User: The target is bacterial fructose-bisphosphate aldolase.

Target sequence: MTAVQTKESLPMTRTVSGHAHDANHDLHFPKRRLQHVFAKDGRALIVAMDGARNGPAKGLENPRQAVRNVVAGGADAILTTPGMAKATADQLRGRGLIIGLDAEDDTSDYGVEASLRFGADAVELKVFPGNPDDTKLADLRRLAARCDKWGMPLLGEPIPISFLDTSAHTLANIAQASRIAAEIGCDFLKVHYAGPVDAYATQVLGPLSIPLLCLGGPSKPDPRDALQLCFDAMQSGASGIVFGRNIVCAEDPARMCEALAEIIHGGATVDQAIKHLSTHH

Starting binder: DLWTADQLREFLAELRELLDSGDPDLSPEAVARRVIRGLYYSDKDGGDRIVAVLKEGSSPKARAVRKAFVKMLAEDPDADVDPEYVKELAALA

Modelled complex:
Amino acid sequence: MTAVQTKESLPMTRTVSGHAHDANHDLHFPKRRLQHVFAKDGRALIVAMDGARNGPAKGLENPRQAVRNVVAGGADAILTTPGMAKATADQLRGRGLIIGLDAEDDTSDYGVEASLRFGADAVELKVFPGNPDDTKLADLRRLAARCDKWGMPLLGEPIPISFLDTSAHTLANIAQASRIAAEIGCDFLKVHYAGPVDAYATQVLGPLSIPLLCLGGPSKPDPRDALQLCFDAMQSGASGIVFGRNIVCAEDPARMCEALAEIIHGGATVDQAIKHLSTHH
Amino acid sequence: DLWTADQLREFLAELRELLDSGDPDLSPEAVARRVIRGLYYSDKDGGDRIVAVLKEGSSPKARAVRKAFVKMLAEDPDADVDPEYVKELAALA
């Protein structure tokens, strides 16, 4: 069921040499804006709120309320579109802001500069390694250079083939996609989880020198399954999660954030965390 | 709030016209976004009818709209769209 032993402490950044760093000694290394995304323990609960990019999306009907709920629940940062950021930035109360970029016009020098002007702490791009129709991998290379020019952290979201081809989301493909994004120059990653825990730890996380956070995918009918995914990701050594639909479509998004934060930051088991959901209903 | 039967009927008529090159200034992506919005406001029966109209078009515009719809959802799947619809439309590519 759950492990009796707590997981080893996770660093804020994953070091190649295995050295832990402290808050005052990051010599190699992450852009300072990442301190607004990751908590002191080097972990993050990030809420993806970019789902309305192409049309109405459940849970995002009232953007300002959606942001207030996840902030109240203990989200460390949000990932959202430029338009939603404009409407909601005053609700963040010092939490991290990640601007999801999409088209190549968004990834220009203008797109990075506009994100900095909003006070964004990072930008993000989805890419699809292995898909012959993918045009965004070249955009990621250009964006990485622009992000380095401006000192802007870059969150890469490499998805093997597409979100809908779940047969492509194998450990090997996830590892390869993650490594490609890291080699391009991303500063941290948003990536699928695939079990078992120790295989993910060795095959996906082991080769990486940057933080990786696991995405949640489609909303799970039983919220216990979303909490289990979070728990397994943390046990593998991930630096946190980036969940969207599993939070914003939840019956109570603030309580879902509380439950996830207890797993990420508090070392809670799924059984302990799920109590945040049942005490209201 | 879901669309009424009249709203759905009007949308289906508009969609048929758009797929038959009714407005050359609307890109395939713009039409695909209207389909995504229509699916969001429709129950299962309404969604099935929208998808049936989208599947039946044979014009270059209809094929481009189907391709755009599939690509958008394969790259950004957070819209509330039944994945089975996406698989059905992808099989026609």

All structures and changes in binding here are predictions, not measurements.

Is the R37I/Y40L/D76Y/D78W variant a poorer binder than the starting design?

Reply: Yes, it is predicted to be poorer. The binder gives up the salt bridges from Asp76 to target Arg53 and from Asp78 to target Arg245, and both side chains resting on target Pro56 change. The variant cannot be placed reliably, so lost charge pairing is only a plausible cause. The start remains the working design.

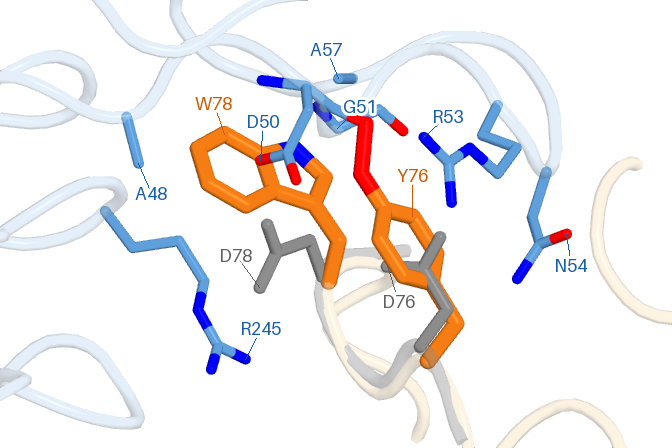
D78W and D76Y near target Arg53 and Arg245, with old side chains gray, new ones orange and target residues blue. Only one of the repeated predictions is pictured each time, with dashes for its possible hydrogen bonds; the text goes by what most predictions agree on, which may be fewer bonds.

User: Does Y40F/L73V/P77E/D80E reduce the binder's affinity?

Reply: No, it raises predicted affinity and becomes the working design. In the binder's loop, Glu77 pairs with target Lys190, despite nearby target Glu157, and Glu80 pairs with target Arg245. Val73 meets target Leu164, while Phe40 lies against target Pro56 and Ala57, without the old hydrogen bond to target Glu61. Any of these may contribute.

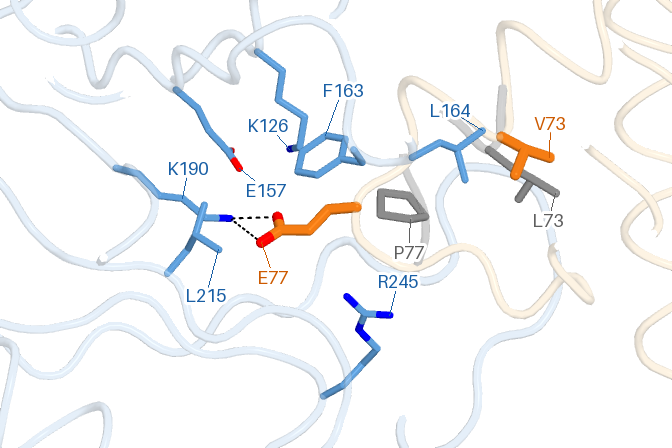
P77E and L73V with target Glu157, Phe163, Leu164, Lys190 and Arg245.

User: Does E29A/R49E/V65A/A79V push affinity up or down?

Reply: Up, by prediction, so all four carry forward. The contacts offer no clear reason: only loop position 79 approaches the target, now grazing its Asn54 instead of its Arg245. Binder Glu77 also switches its salt bridge from target Lys190 to Arg245.

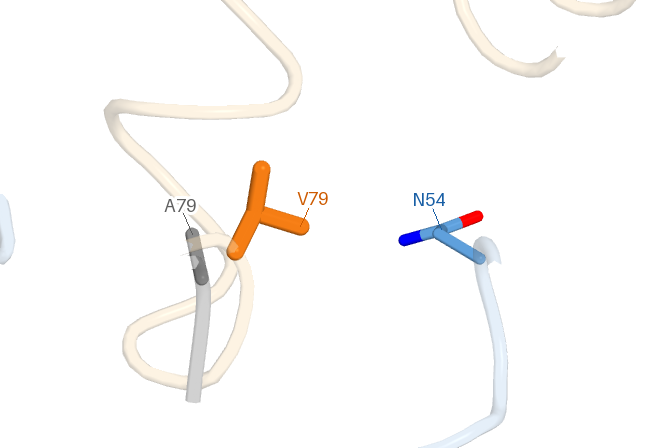
A79V beside target Asn54.

User: Does S59T/M72I/D78N make a better or a worse binder?

Reply: A better one, as modelled, and it is kept. Asn78 removes a negative charge near target Asp50 while hydrogen bonding to target Arg245 in place of a salt bridge. That may relieve repulsion, though this step does not isolate it. Ile72 sits against target Asn54 as methionine did, and Thr59 makes no lasting contact.

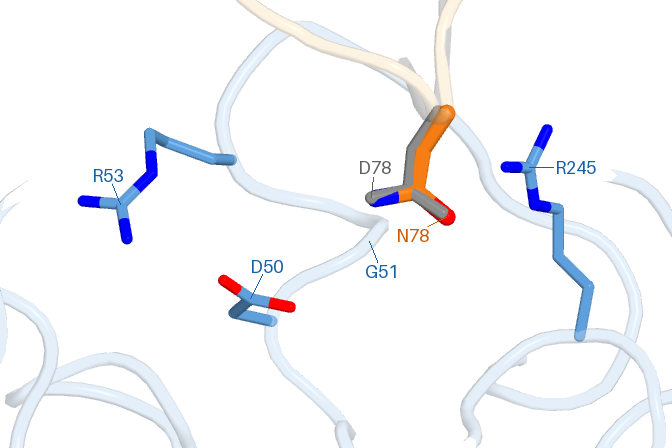
D78N among target Asp50, Gly51, Arg53 and Arg245.

User: Does F40Y/A74G/N78D/V79I leave binding intact?

Reply: No, predicted binding is badly impaired, and the working design stands. No dependable complex emerges. Asp78 could restore the repulsion with target Asp50, and flexible Gly74 could loosen the binder's fourth helix where its backbone hydrogen bonds to target Phe163.

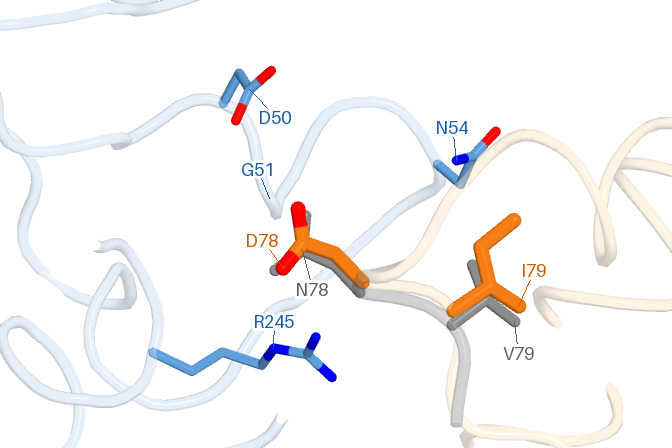
N78D and V79I with target Asp50, Gly51, Asn54 and Arg245.

User: Is F40W/E75L/D76K/E77D a poorer binder than the working design?

Reply: Yes, far poorer in the prediction, so it is dropped. Its placement is uncertain, but leucine cannot replace Glu75's salt bridge to target Lys136, and Lys76 reverses the charge of a side chain that hydrogen bonds to target Asn54.

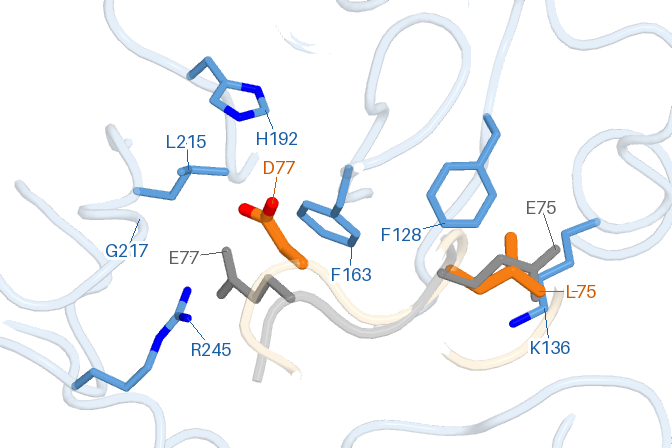
E77D and E75L laid onto the earlier design's pose, near target Phe128, Lys136 and Arg245.

User: Does R33L/R37I/A74Y/E77I reduce affinity?

Reply: Yes, computed affinity falls sharply, and nothing is kept. Hydrophobic side chains cannot reproduce Arg33's hydrogen bond to target Asn54 or Glu77's salt bridge to target Arg245. Without a trustworthy structure, that explanation stays tentative.

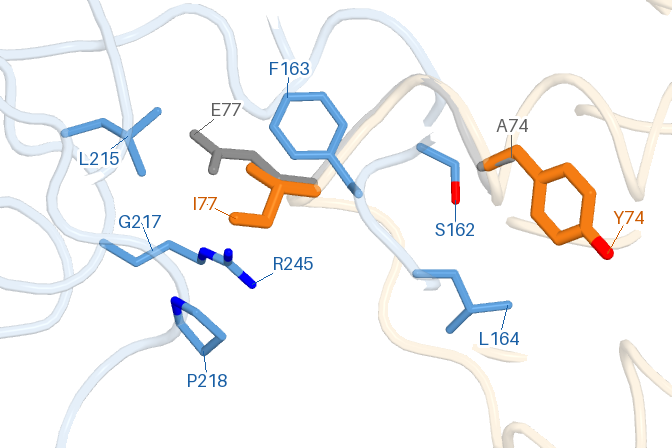
E77I and A74Y near target Phe163, Leu164 and Arg245.

User: Which way does R33K/F40Y/N78H/E80S move affinity?

Reply: Far down, by prediction, so it is set aside. Tyr40 regains its hydrogen bond to target Glu61, but Lys33 lacks the one to target Asn54, and His78 and Ser80 both let go of target Arg245. Binder Tyr41 also leaves target Pro56. These losses apparently outweigh the gain.

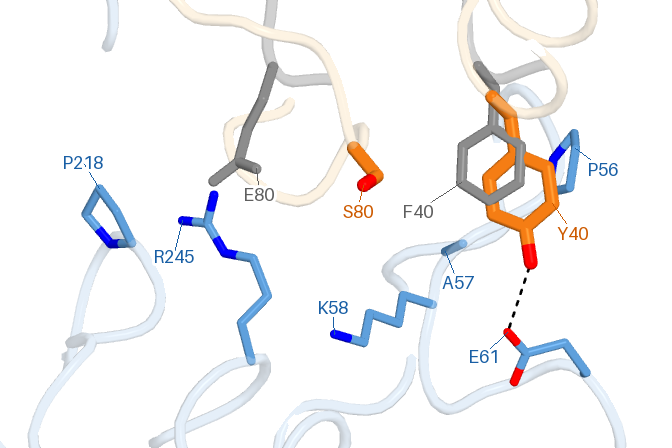
F40Y and E80S with target Pro56, Glu61 and Arg245.

User: Is the binder better or worse with R33T/A74Y/E80Q?

Reply: Much worse, as modelled, and the working design stays. Tyr74 keeps the backbone bond and adds contact with target Ser162. However, Thr33 and Gln80 only brush target Asn54 and Arg245, respectively, and binder Val73 leaves target Leu164. The lost hydrogen bond and salt bridge may matter more than the added packing.

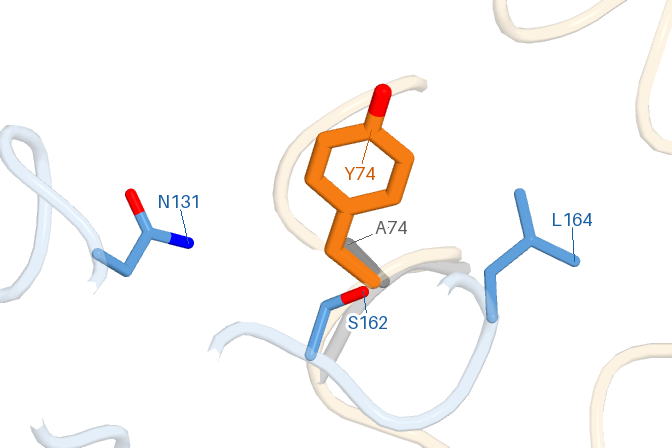
A74Y beside target Asn131, Ser162 and Leu164.

User: Does F40M/E75I/E77D preserve binding?

Reply: No, predicted binding suffers greatly, and the variant is discarded. Its bound arrangement is unresolved. Ile75 cannot pair with target Lys136, and the shorter Asp77 may strain the loop's reach toward target Arg245.

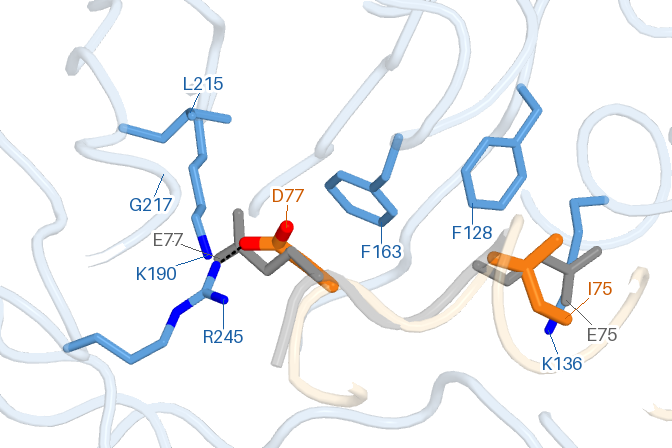
E77D and E75I near target Phe128, Lys136 and Arg245.

User: Is F40L/V70L/A74G/E77L a poorer binder?

Reply: Yes, it is expected to be much poorer and is not kept. Leu77 removes the charge facing target Arg245, and Gly74 removes the methyl group touching target Leu164. Either could hurt, but no reliable structure shows how.

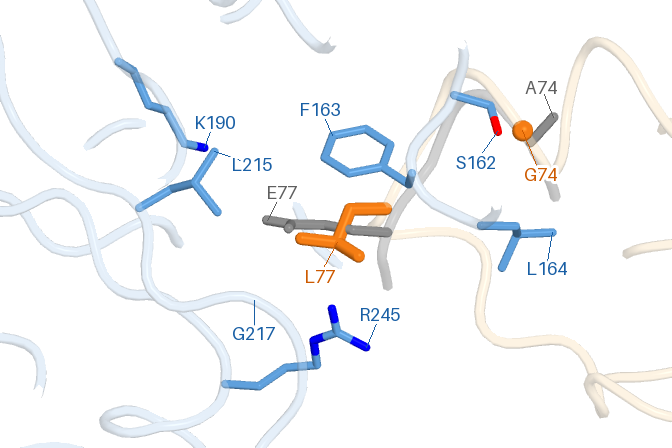
E77L and A74G with target Phe163, Leu164 and Arg245.

User: Does F40Y/D76N/E77A/E80D lower affinity?

Reply: Yes, predicted affinity falls, leaving the working design unchanged. Ala77 still touches target Phe163 and bonds through its backbone to target Arg245, but positions 77 and 80 both lose their salt bridges to that arginine. Asp80 is still acidic, which suggests that length matters. Asn76 also loses the hydrogen bond to target Asn54, while Tyr40 adds one to target Glu61.

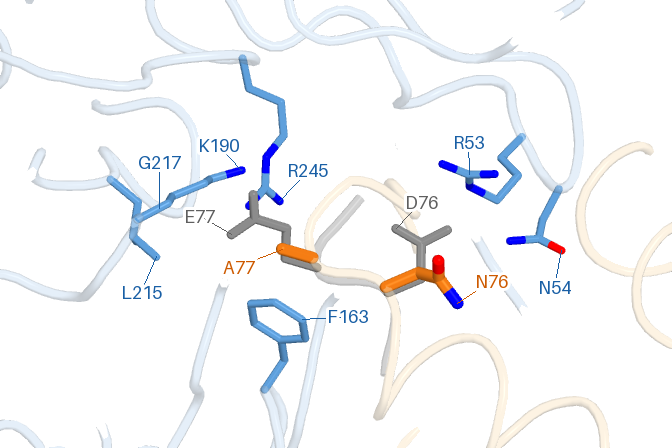
E77A and D76N near target Asn54, Phe163 and Arg245.

User: Does R33K/E75A/E77D/V79A send affinity up or down?

Reply: Steeply down, as computed, so it is dropped. Asp77 retains glutamate's links to target Phe163 and Arg245, so the damage may lie in other contacts. Ala75 loses the salt bridge to target Lys136, Lys33 loses the hydrogen bond to target Asn54, and binder Glu80 stops pairing with target Arg245.

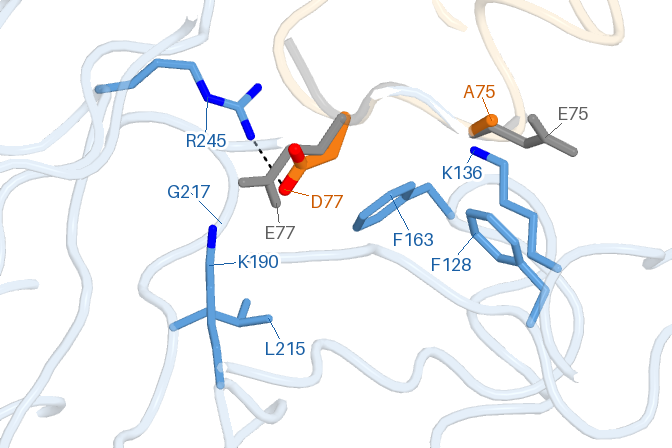
E77D and E75A with target Phe128, Lys136, Phe163 and Arg245.

User: Does L26V/K61L/A74R give a better or a worse binder?

Reply: A better one, by prediction, and it becomes the working design. Arg74 keeps the backbone bond to target Phe163 and the contact with target Leu164, then adds packing against target Ser162 and a salt bridge to target Asp165. Binder Asn78 loses its hydrogen bond to target Arg245. Val26 and Leu61 make no stable contact, but their contribution cannot be separated from the arginine's.

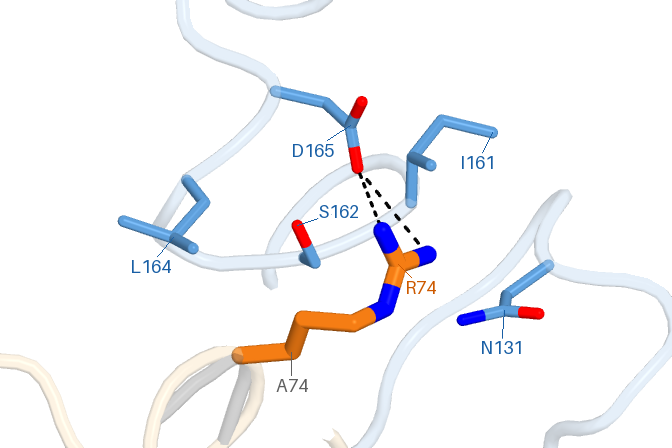
A74R beside target Ser162, Leu164 and Asp165.

User: Does Y41L/E75A/D76A leave binding intact?

Reply: No, modelled binding is severely impaired, and nothing carries forward. The alanines remove the groups that engage target Lys136 and Asn54, and Leu41 replaces a ring lying on target Pro56. These are possible causes only, since the variant has no convincing placement.

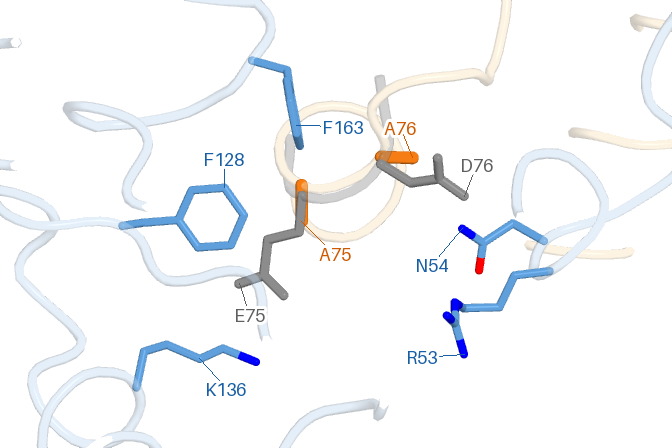
E75A and D76A near target Asn54, Phe128 and Lys136.

User: Is I36L/F40L/R74H/D76T poorer than the working design?

Reply: Yes, it is predicted to be far poorer and is set aside. Its contacts are uncertain. Histidine, shorter and mostly neutral, is unlikely to sustain Arg74's pairing with target Asp165, and Leu40 offers target Pro56 no aromatic face.

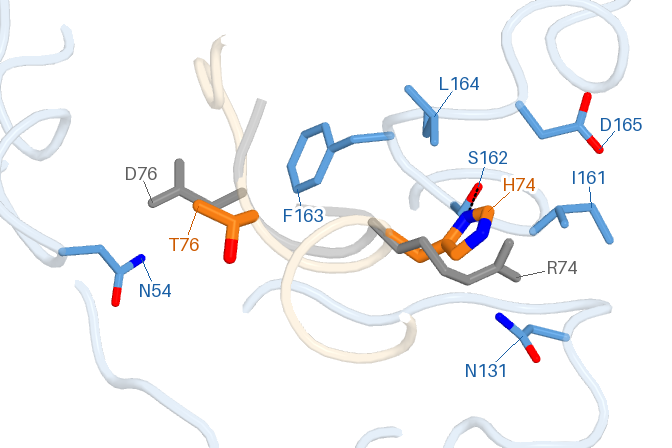
R74H and D76T with target Asn54, Leu164 and Asp165.

User: Does F40I/I72L/D76Q/N78D reduce affinity?

Reply: Yes, predicted affinity drops greatly, so it is not kept. Asp78 gains a salt bridge to target Arg245 and a hydrogen bond to target Gly51, but again sits near target Asp50. Ile40, Leu72 and Gln76 merely skim the target, and binder Arg33, Arg37 and Val73 lose their packing, suggesting a broadly loosened interface.

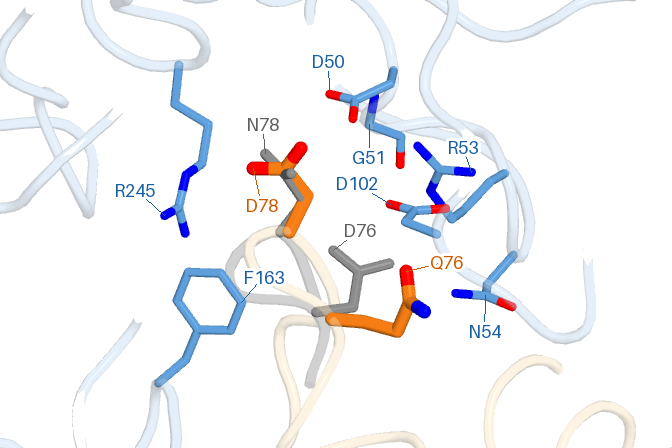
N78D and D76Q among target Asp50, Gly51, Asn54 and Arg245.

User: Which design comes out best, and what does this target want?

Reply: The best carries Y40F/L73V/P77E/D80E, E29A/R49E/V65A/A79V, S59T/M72I/D78N and L26V/K61L/A74R. It is predicted to bind far better than the start, with a confidently modelled interface.

Final sequence: DLWTADQLREFLAELRELLDSGDPDVSPAAVARRVIRGLFYSDKDGGDEIVAVLKEGSTPLARAARKAFVKIVREDENVEVDPEYVKELAALA

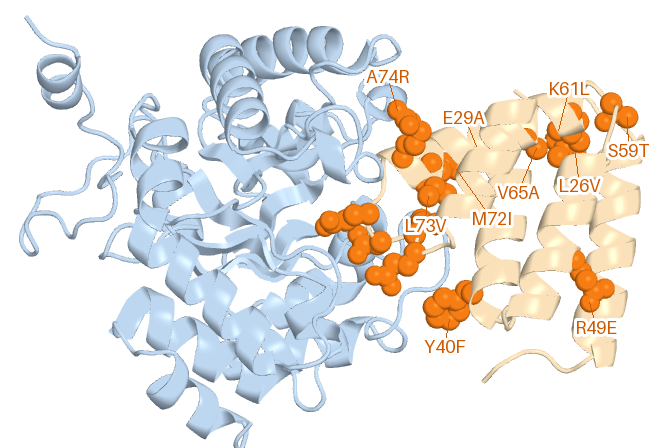
The final complex, with the target pale blue, the binder pale orange and side chains that differ from the start as orange spheres.

The predictions favor matched charges with enough reach: binder Arg74 for target Asp165, Glu75 for target Lys136, and Glu77 and Glu80 for target Arg245. Near target Asp50, they lean toward neutral Asn78.

They also favor close packing on two target loops. Binder Arg37 and the aromatic Phe40 and Tyr41 cover target Pro56, while Arg33, Ile72 and the hydrogen-bonding Asp76 surround target Asn54. Small hydrophobic Val73 and Val86 meet target Leu164, beside the backbone bond from position 74 to target Phe163.

Variants that strip the acids from binder positions 75 to 77, shorten Glu77 or Glu80, replace Arg33, put glycine at 74 or remove the ring at 40 all fare worse in the predictions. Because every step combines substitutions, these are patterns to avoid rather than established effects of single residues.